# Side-chain replacements in a minibinder against a quinoa cysteine proteinase inhibitor

The target was the cysteine proteinase inhibitor from Chenopodium quinoa.

Target sequence: MMNSVAQQKNIHGPVPVDPNSPKIQEVAAWALNEHNKEQNGANLVYERVLKAEQELVDGVMYYIDLEASVNVSDGNMKIRNKYYAKVFEQDWTDTLKLEEFKPLLQKNEGVAVAN

Starting binder sequence: QKYKNGESYDINITEDGDVEIRIMPPKFKLDENGNLYLVQRINGVEIEYPVEDDKKPISDKDIKEIIKVLKEMLPFLKKFSDKKIESILKKIFQ

Backbone model:
């Protein structure tokens, strides 16, 4: 079965991956740091990955739900929320690209709803 | 002004400015070292602070920081003025 190694394109879309794996945590932390560089005054602190998927797309596309926080009142209060990050990785070009970073939307009635 | 009792709130604000608040009991958590924290939720956004008898009062500066963070985390708040949100938060925290 020599042809199994030639399957570089996924045929089933994103698949779940362990949110606690070192690779996923590394990608999530990188995404948060890239977001912090782009956002004026953003100082989100990485907390953890909630859920992750990946997809082979001439590289790897990561789909990550994470928690991050902001310290306020000189550190007397921490405000925590959930975020979504989409990251593209292509090892052979040393490419990491933050495709999307956004809070997981919460509707007016106080129930978190992803849009 | 007093420290808040740590109650949690689900806030609904109509475009006409009507405000509905659902009040929920406080939640607590322990960290890995056994330190106890009060968790106050506002529309799913969690505010954590240590359980201590001598809590610092929530200042006007703190309220402004909280408003900035809440508007980033709760997009429906962006259509309301900071003064409107401040008045709601002062009722919640003070």
């Amino acid at each position: 079965m020599m042809n199994s190694v030639a399957q570089q394109k996924n045929i089933h879309g994103p698949v779940p991956v362990d949110p606690n794996s070192p690779k996923i945590q590394e990608v999530a932390a990188w995404a948060l740091n890239e977001h912090n560089k782009e956002q004026n005054g953003a100082n989100l602190v990485y907390e953890r990955v909630l859920k992750a998927e990946q997809e082979l797309v001439d590289g790897v596309m990561y789909y990550i739900d994470l928690e991050a926080s902001v310290n306020v009142s000189d550190g007397n209060m921490k405000i925590r929320n959930k975020y979504y990050a989409k990251v593209f990785e292509q090892d052979w070009t040393d490419t990491l690209k933050l495709e999307e970073f956004k809070p997981l939307l919460q509707k007016n009635e106080g129930v978190a709803v992803a849009n | 002004q007093k420290y808040k009792n740590g109650e949690s709130y689900d806030i609904n604000i109509t475009e006409d400015g009507d405000v509905e608040i659902r009040i929920m009991p406080p939640k607590f958590k322990l960290d890995e070292n056994g330190n106890l924290y009060l968790v106050q939720r506002i529309n799913g956004v969690e505010i954590e602070y240590p359980v201590e008898d001598d809590k610092k009062p929530i200042s006007d500066k703190d309220i402004k920081e909280i408003i900035k963070v809440l508007k980033e985390m709760l997009p429906f708040l962006k259509k309301f003025s900071d003064k409107k949100i401040e008045s709601i938060l002062k009722k919640i925290f003070q």

All structures and outcomes here were computed predictions, with nothing measured in a lab.

## Step 1: Positions 13 and 49

Threonine in place of Ile13, together with asparagine in place of Tyr49, was predicted to enhance affinity. Position 13 made no stable target contact either way. Asn49 lay against target Met77 as the tyrosine had, while binder Asp62 lost touch with that methionine. The contacts did not explain the gain, and neither replacement could be credited alone. Both entered the working design.

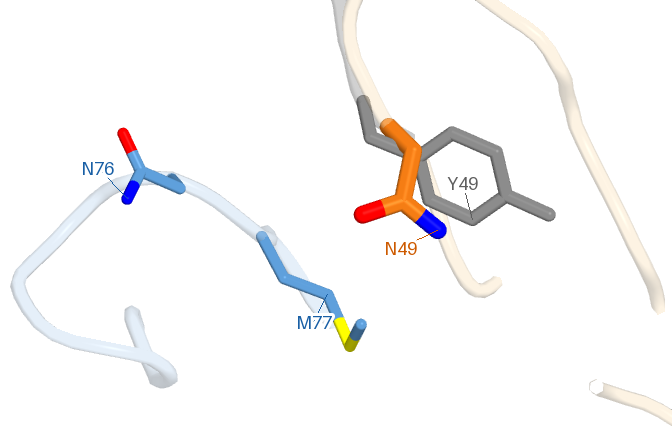
Asparagine (new side chain, orange) in place of Tyr49 (old side chain, gray), with target Asn76 and Met77 in blue. Here and below, any dashes link polar atoms that lie close in one sampled model; the text goes by what most predictions agree on, which may be fewer bonds.

## Step 2: Position 65

With lysine in place of Glu65, predicted affinity fell below that of the working design. Both side chains leaned on target Val72 from the first helix, but only glutamate hydrogen-bonded to the backbone of target Ser73. Losing that bond was the likely cost, and Glu65 stayed.

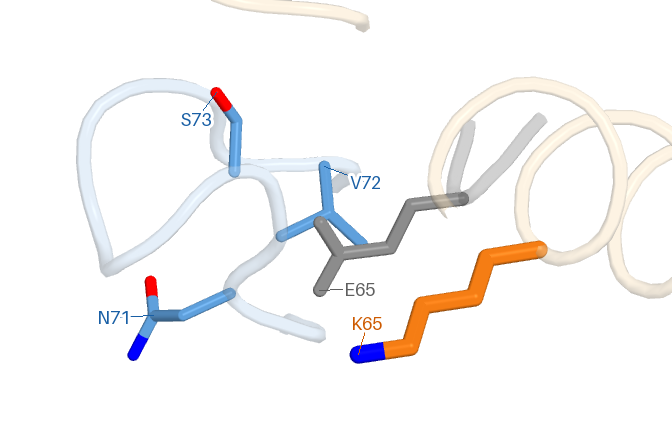
Lysine in place of Glu65, beside target Asn71, Val72 and Ser73.

## Step 3: Position 13

After glutamine went in place of Thr13, the binder was expected to hold about as tightly as the working design. Neither residue on this first strand engaged the target steadily, and a new contact between binder Glu48 and target Lys78 brought no evident benefit. Thr13 was retained.

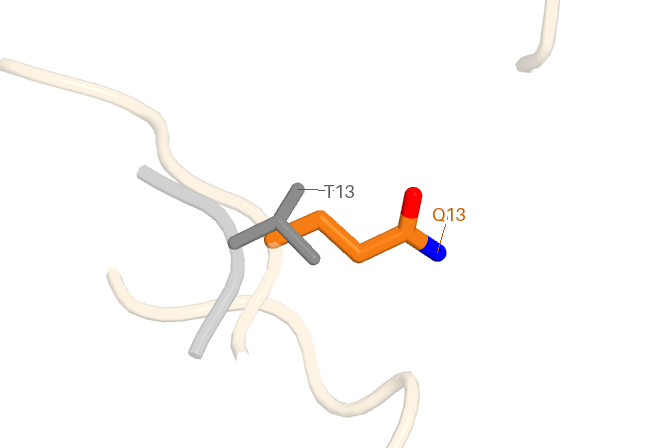
Glutamine in place of Thr13, with no target residue near enough to draw.

## Step 4: Position 73

Relative to the working design, isoleucine in place of Met73 was predicted to bind better, and it was carried forward. From the first helix, methionine had touched target Val70, Ile79 and Asn81, with a backbone hydrogen bond to Asn81. Isoleucine kept only the packing against Asn81.

Binder Val45 also lost its packing with target Asn81, as did binder Ile47 with target Met77 and Ile79. In exchange, binder Asp10 hydrogen-bonded to target Gln106, and binder Pro75 met target Leu105. The shorter, branched side chain may have let the binder settle more favorably overall.

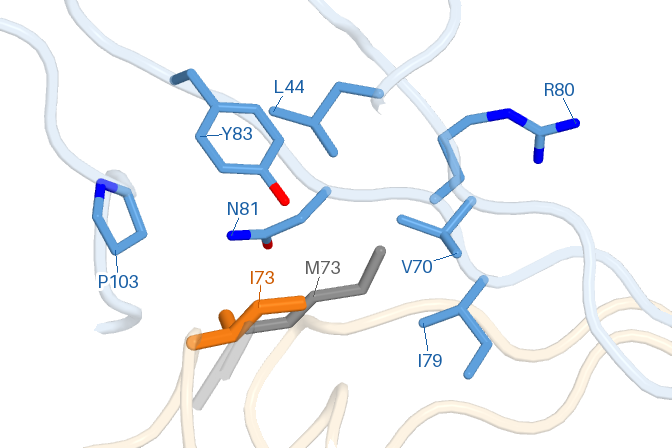
Isoleucine in place of Met73, with target residues including Val70, Ile79 and Asn81.

## Step 5: Position 47

Methionine in place of Ile47 came out as affinity-reducing in the prediction and was dropped. Isoleucine, on the fifth strand, had only grazed target Met77, Lys78 and Ile79. Methionine rested against Ile79, and binder Gly44 gained a backbone hydrogen bond to target Gln106, so the contacts left the decline unexplained.

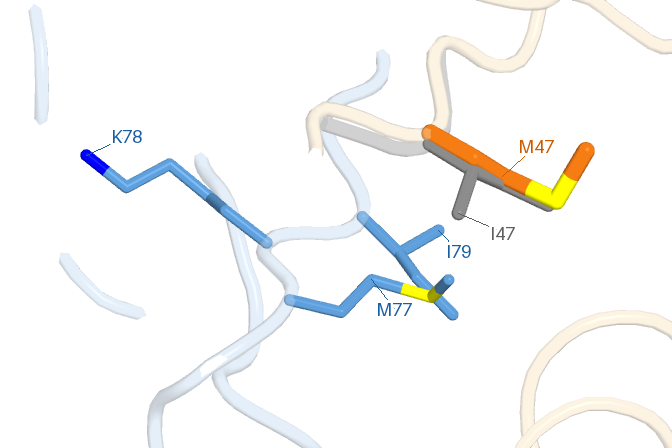
Methionine in place of Ile47, next to target Met77, Lys78 and Ile79.

## Step 6: Position 92

The variant with methionine in place of Ile92 had higher computed affinity and became the working design. Neither residue, in the third helix, held a lasting target contact. An indirect effect through the binder's own packing was possible, but the contacts offered no explanation.

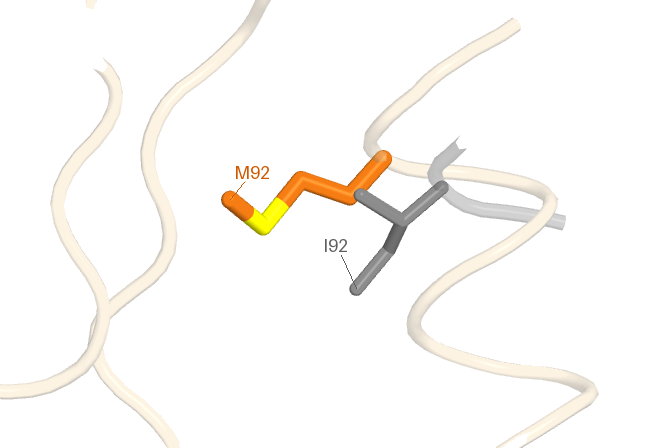
Methionine in place of Ile92, with no target residue within drawing range.

## Step 7: Position 14

With tyrosine in place of Thr14, the binder was expected to bind about as tightly as before. The larger side chain reached from the first strand to target Gly110, where threonine had made no stable contact. Binder Gly44 gained a backbone hydrogen bond to target Gln106, but binder Phe93 left target Met77. These changes may have offset each other, and Thr14 stayed.

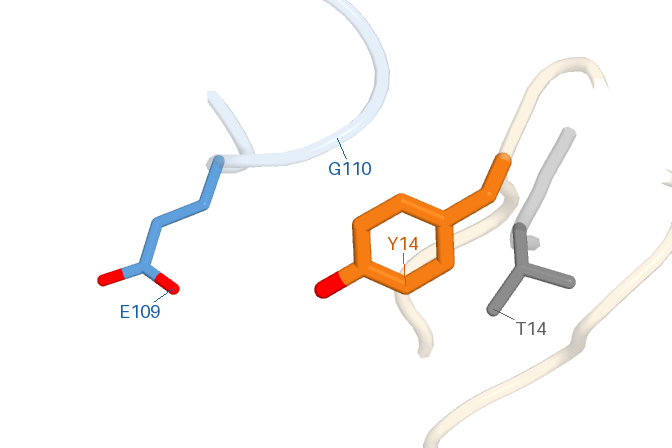
Tyrosine in place of Thr14 near target Glu109 and Gly110, with the old binder overlaid on the new pose.

## Step 8: Position 58

Compared with the working design, aspartate in place of Ile58 was predicted to bind worse and was discarded. The loop isoleucine had nestled against target Met77, whereas aspartate found no steady partner. Binder Pro57 picked up a Met77 contact, apparently too little to make up for trading a hydrophobic side chain for a charged one.

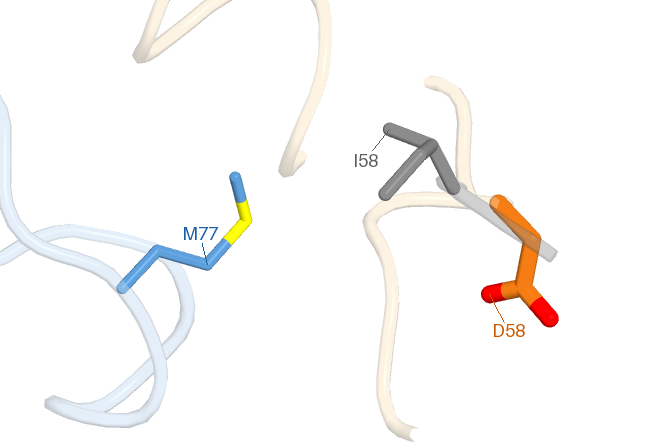
Aspartate in place of Ile58, with target Met77.

## Step 9: Positions 15 and 49

Threonine in place of Glu15, combined with tryptophan in place of Asn49, was predicted to reduce affinity. Loop position 15 had no stable target contact before or after, and Trp49 still touched target Met77. However, the binder shifted and its Asp10 lost the bond to target Gln106. The bulky indole was a plausible cause, though it was not tested alone. Neither replacement was kept.

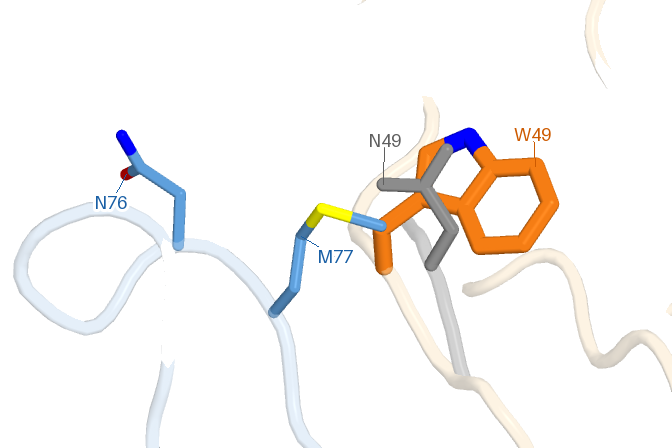
Tryptophan in place of Asn49, beside target Asn76 and Met77.

## Step 10: Position 65

The variant with arginine in place of Glu65 had lower modelled affinity than the working design and was set aside. Like lysine, arginine kept the contact with target Val72 but lost the bond to the target's Ser73 backbone. New packing, of binder Ile47 with target Met77 and of binder Asp62 and Ile66 with target Val72, did not rescue it. The site seemed to prefer a carboxylate, which can accept a hydrogen bond.

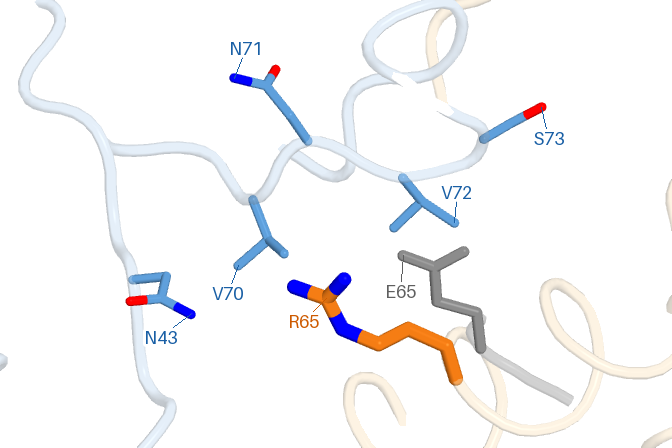
Arginine in place of Glu65, with target residues including Val72 and Ser73.

## Step 11: Position 45

Once tyrosine was put in place of Val45, the binder was expected to hold far less tightly. Valine, on the fifth strand, had only brushed target Ile79, Arg80 and Asn81. The variant could not be placed reliably on the target, so crowding by the large ring was only a guess. Val45 remained.

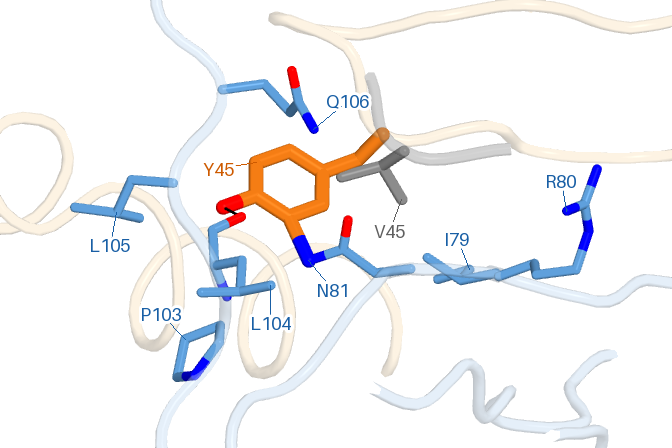
Tyrosine in place of Val45, with target residues including Ile79, Arg80 and Asn81.

## Step 12: Positions 44 and 69

Against the working design, leucine in place of Gly44 plus tyrosine in place of Val69 was predicted to bind far worse. The loop glycine had skimmed target Asn81 and Gln106, while the helical valine had sat against target Val70 and Ile79. No dependable binding arrangement emerged. Added bulk at either site could have been responsible, and both replacements were dropped.

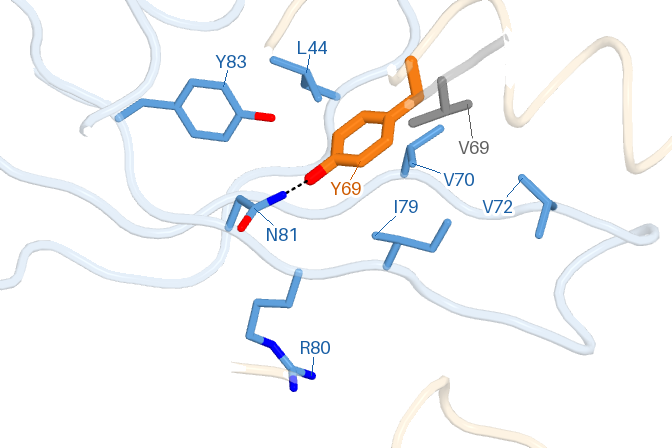
Tyrosine in place of Val69, with target residues including Val70, Val72 and Ile79.

## Step 13: Position 48

The prediction for leucine in place of Glu48 was reduced affinity, so glutamate stayed. Leucine preserved the strand's backbone hydrogen bond with target Lys78 and added packing there, but could not form the salt bridge to target Arg80. That lost charge pair probably mattered, although the bond from binder Asp10 to target Gln106 also disappeared.

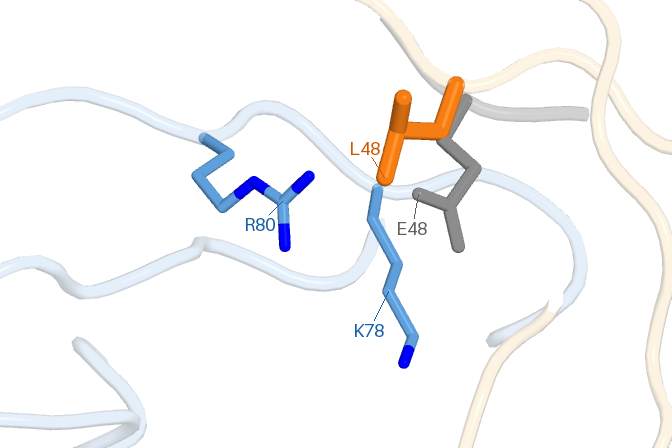
Leucine in place of Glu48, with target Lys78 and Arg80.

## Step 14: Position 73

Restoring methionine in place of Ile73 decreased computed affinity relative to the working design. Beyond packing with target Asn81, methionine recovered the backbone bond to it and the contacts with target Val70 and Ile79. Binder Val45 and Ile47 regained their earlier packing too. As in step 4, a richer set of local contacts did not mean a better prediction, and Ile73 was kept.

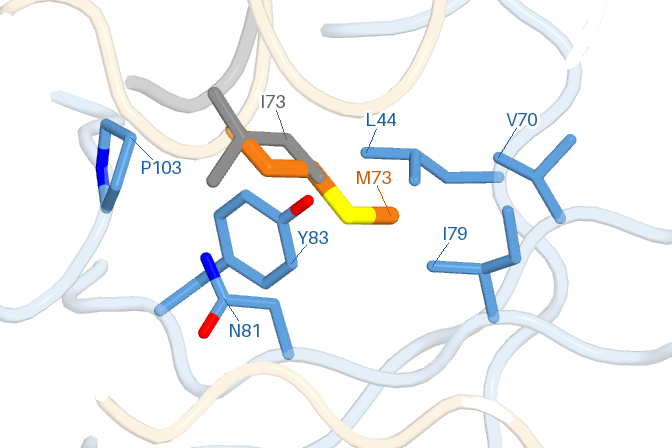
Methionine in place of Ile73, with target residues including Val70, Ile79 and Asn81.

## Step 15: Position 47

With methionine in place of Ile47, now alongside binder Met92, weaker binding was expected. Glancing contacts with target Met77, Lys78 and Ile79 again gave way to firmer packing against Ile79. This time binder Ile58 lost target Met77, but that could not explain the decline in step 5 as well. Ile47 stayed.

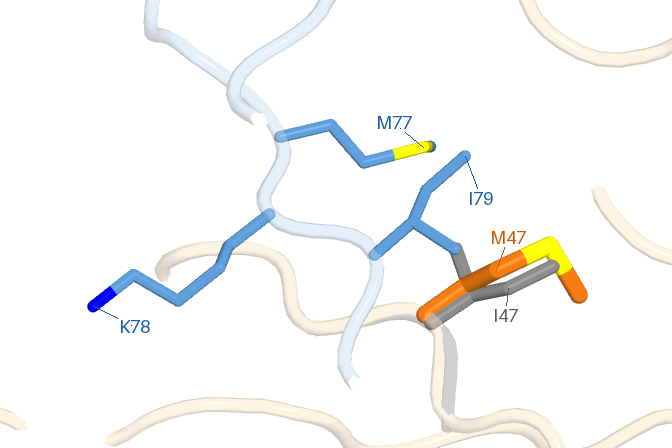
Methionine in place of Ile47, facing target Met77, Lys78 and Ile79.

## Step 16: Position 66

Relative to the working design, tyrosine in place of Ile66 was predicted to bind far worse and was rejected. Isoleucine had joined the first helix to target Met77 and Ile79. The variant gave no trustworthy complex, perhaps because a large ring with a polar tip fitted this hydrophobic patch poorly.

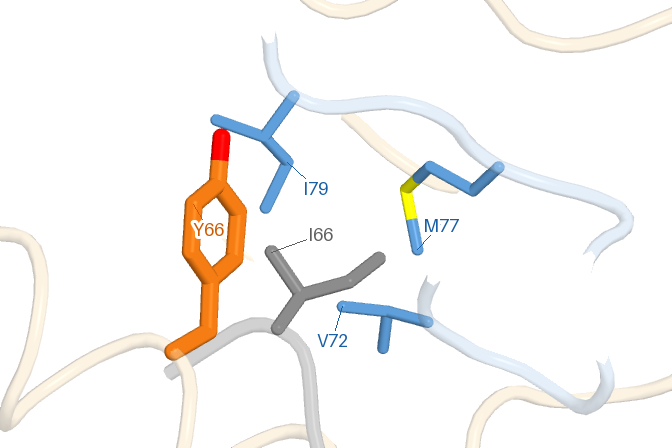
Tyrosine in place of Ile66, with target Val72, Met77 and Ile79.

## Step 17: Positions 46 and 49

Alanine in place of Glu46, paired with methionine in place of Asn49, was computed to lower affinity. Alanine kept the backbone hydrogen bond with target Arg80 and touched that residue, but the salt bridge was gone. Met49 still met target Met77, and the binder moved on the target. The missing charge was a reasonable suspect, though the two effects could not be separated. Neither replacement was adopted.

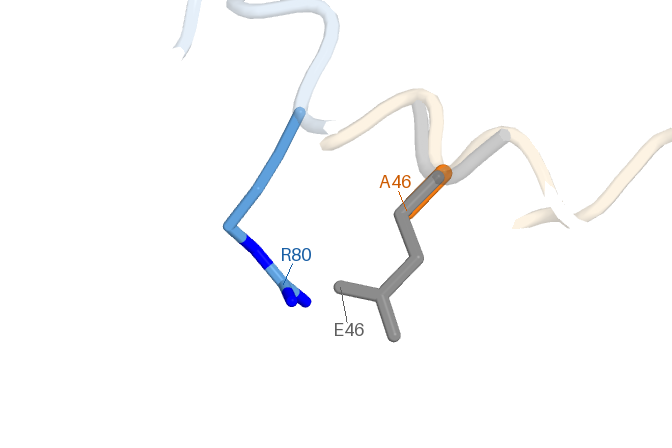
Alanine in place of Glu46, with target Arg80.

## Step 18: Position 93

The variant with glutamate in place of Phe93 had far lower predicted affinity than the working design and was not kept. The ring had reached from the third helix to target Met77. Glutamate made no lasting contact, and binder Asp10 lost its bond to target Gln106. As at position 58, a charge seemed a poor substitute for a hydrophobic partner of Met77.

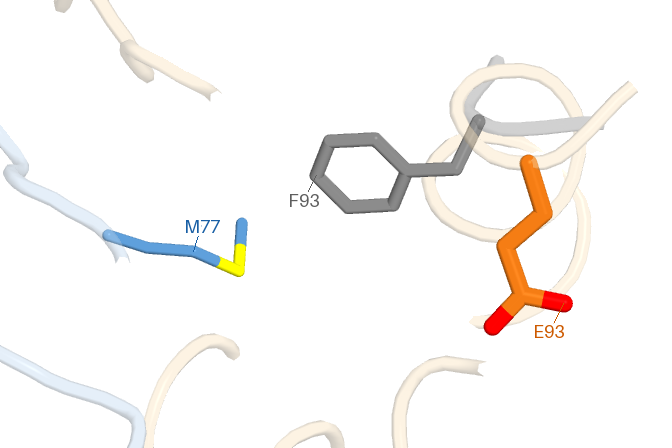
Glutamate in place of Phe93, with target Met77.

## The final design and what the predictions favored

The best design was the one from step 6, carrying Thr13, Asn49, Ile73 and Met92. It was predicted to bind far better than the start, with a confidently modelled interface.

Final binder sequence: QKYKNGESYDINTTEDGDVEIRIMPPKFKLDENGNLYLVQRINGVEIENPVEDDKKPISDKDIKEIIKVLKEILPFLKKFSDKKIESILKKMFQ

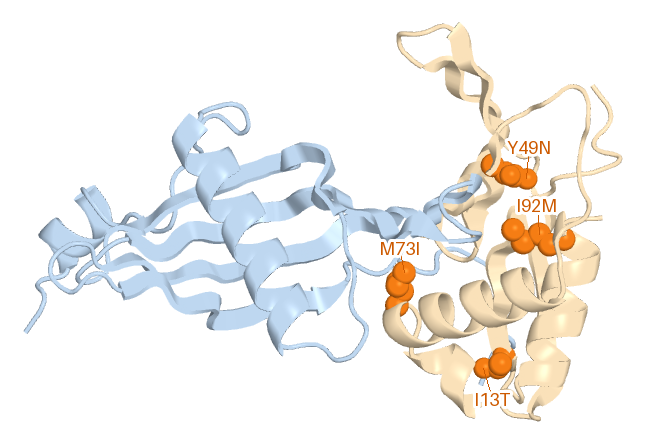
The whole final complex, with the target pale blue, the binder pale orange and side chains that differ from the start as orange spheres.

The predictions favored a binder strand paired backbone to backbone with target Lys78 and Arg80, with binder Glu46 and Glu48 both forming salt bridges to Arg80. They also favored hydrophobic cover for target Val70, Met77 and Ile79, supplied by binder Ile58, Ile66, Val69 and Phe93. Acidic side chains added hydrogen bonds, from binder Asp62 and Glu65 to target Ser73 and from binder Asp10 to target Gln106, though of these only Glu65 was varied.

Isoleucine was preferred to methionine at binder positions 47 and 73, and the reverse at 92, for reasons the contacts did not settle. Asn49 was never tested alone. The replacements to avoid on the binder, by these predictions, were acidic residues at 58 or 93, positive charges at 65, loss of the carboxylate at 48 and possibly 46, and tyrosine at 45, 66 and possibly 69.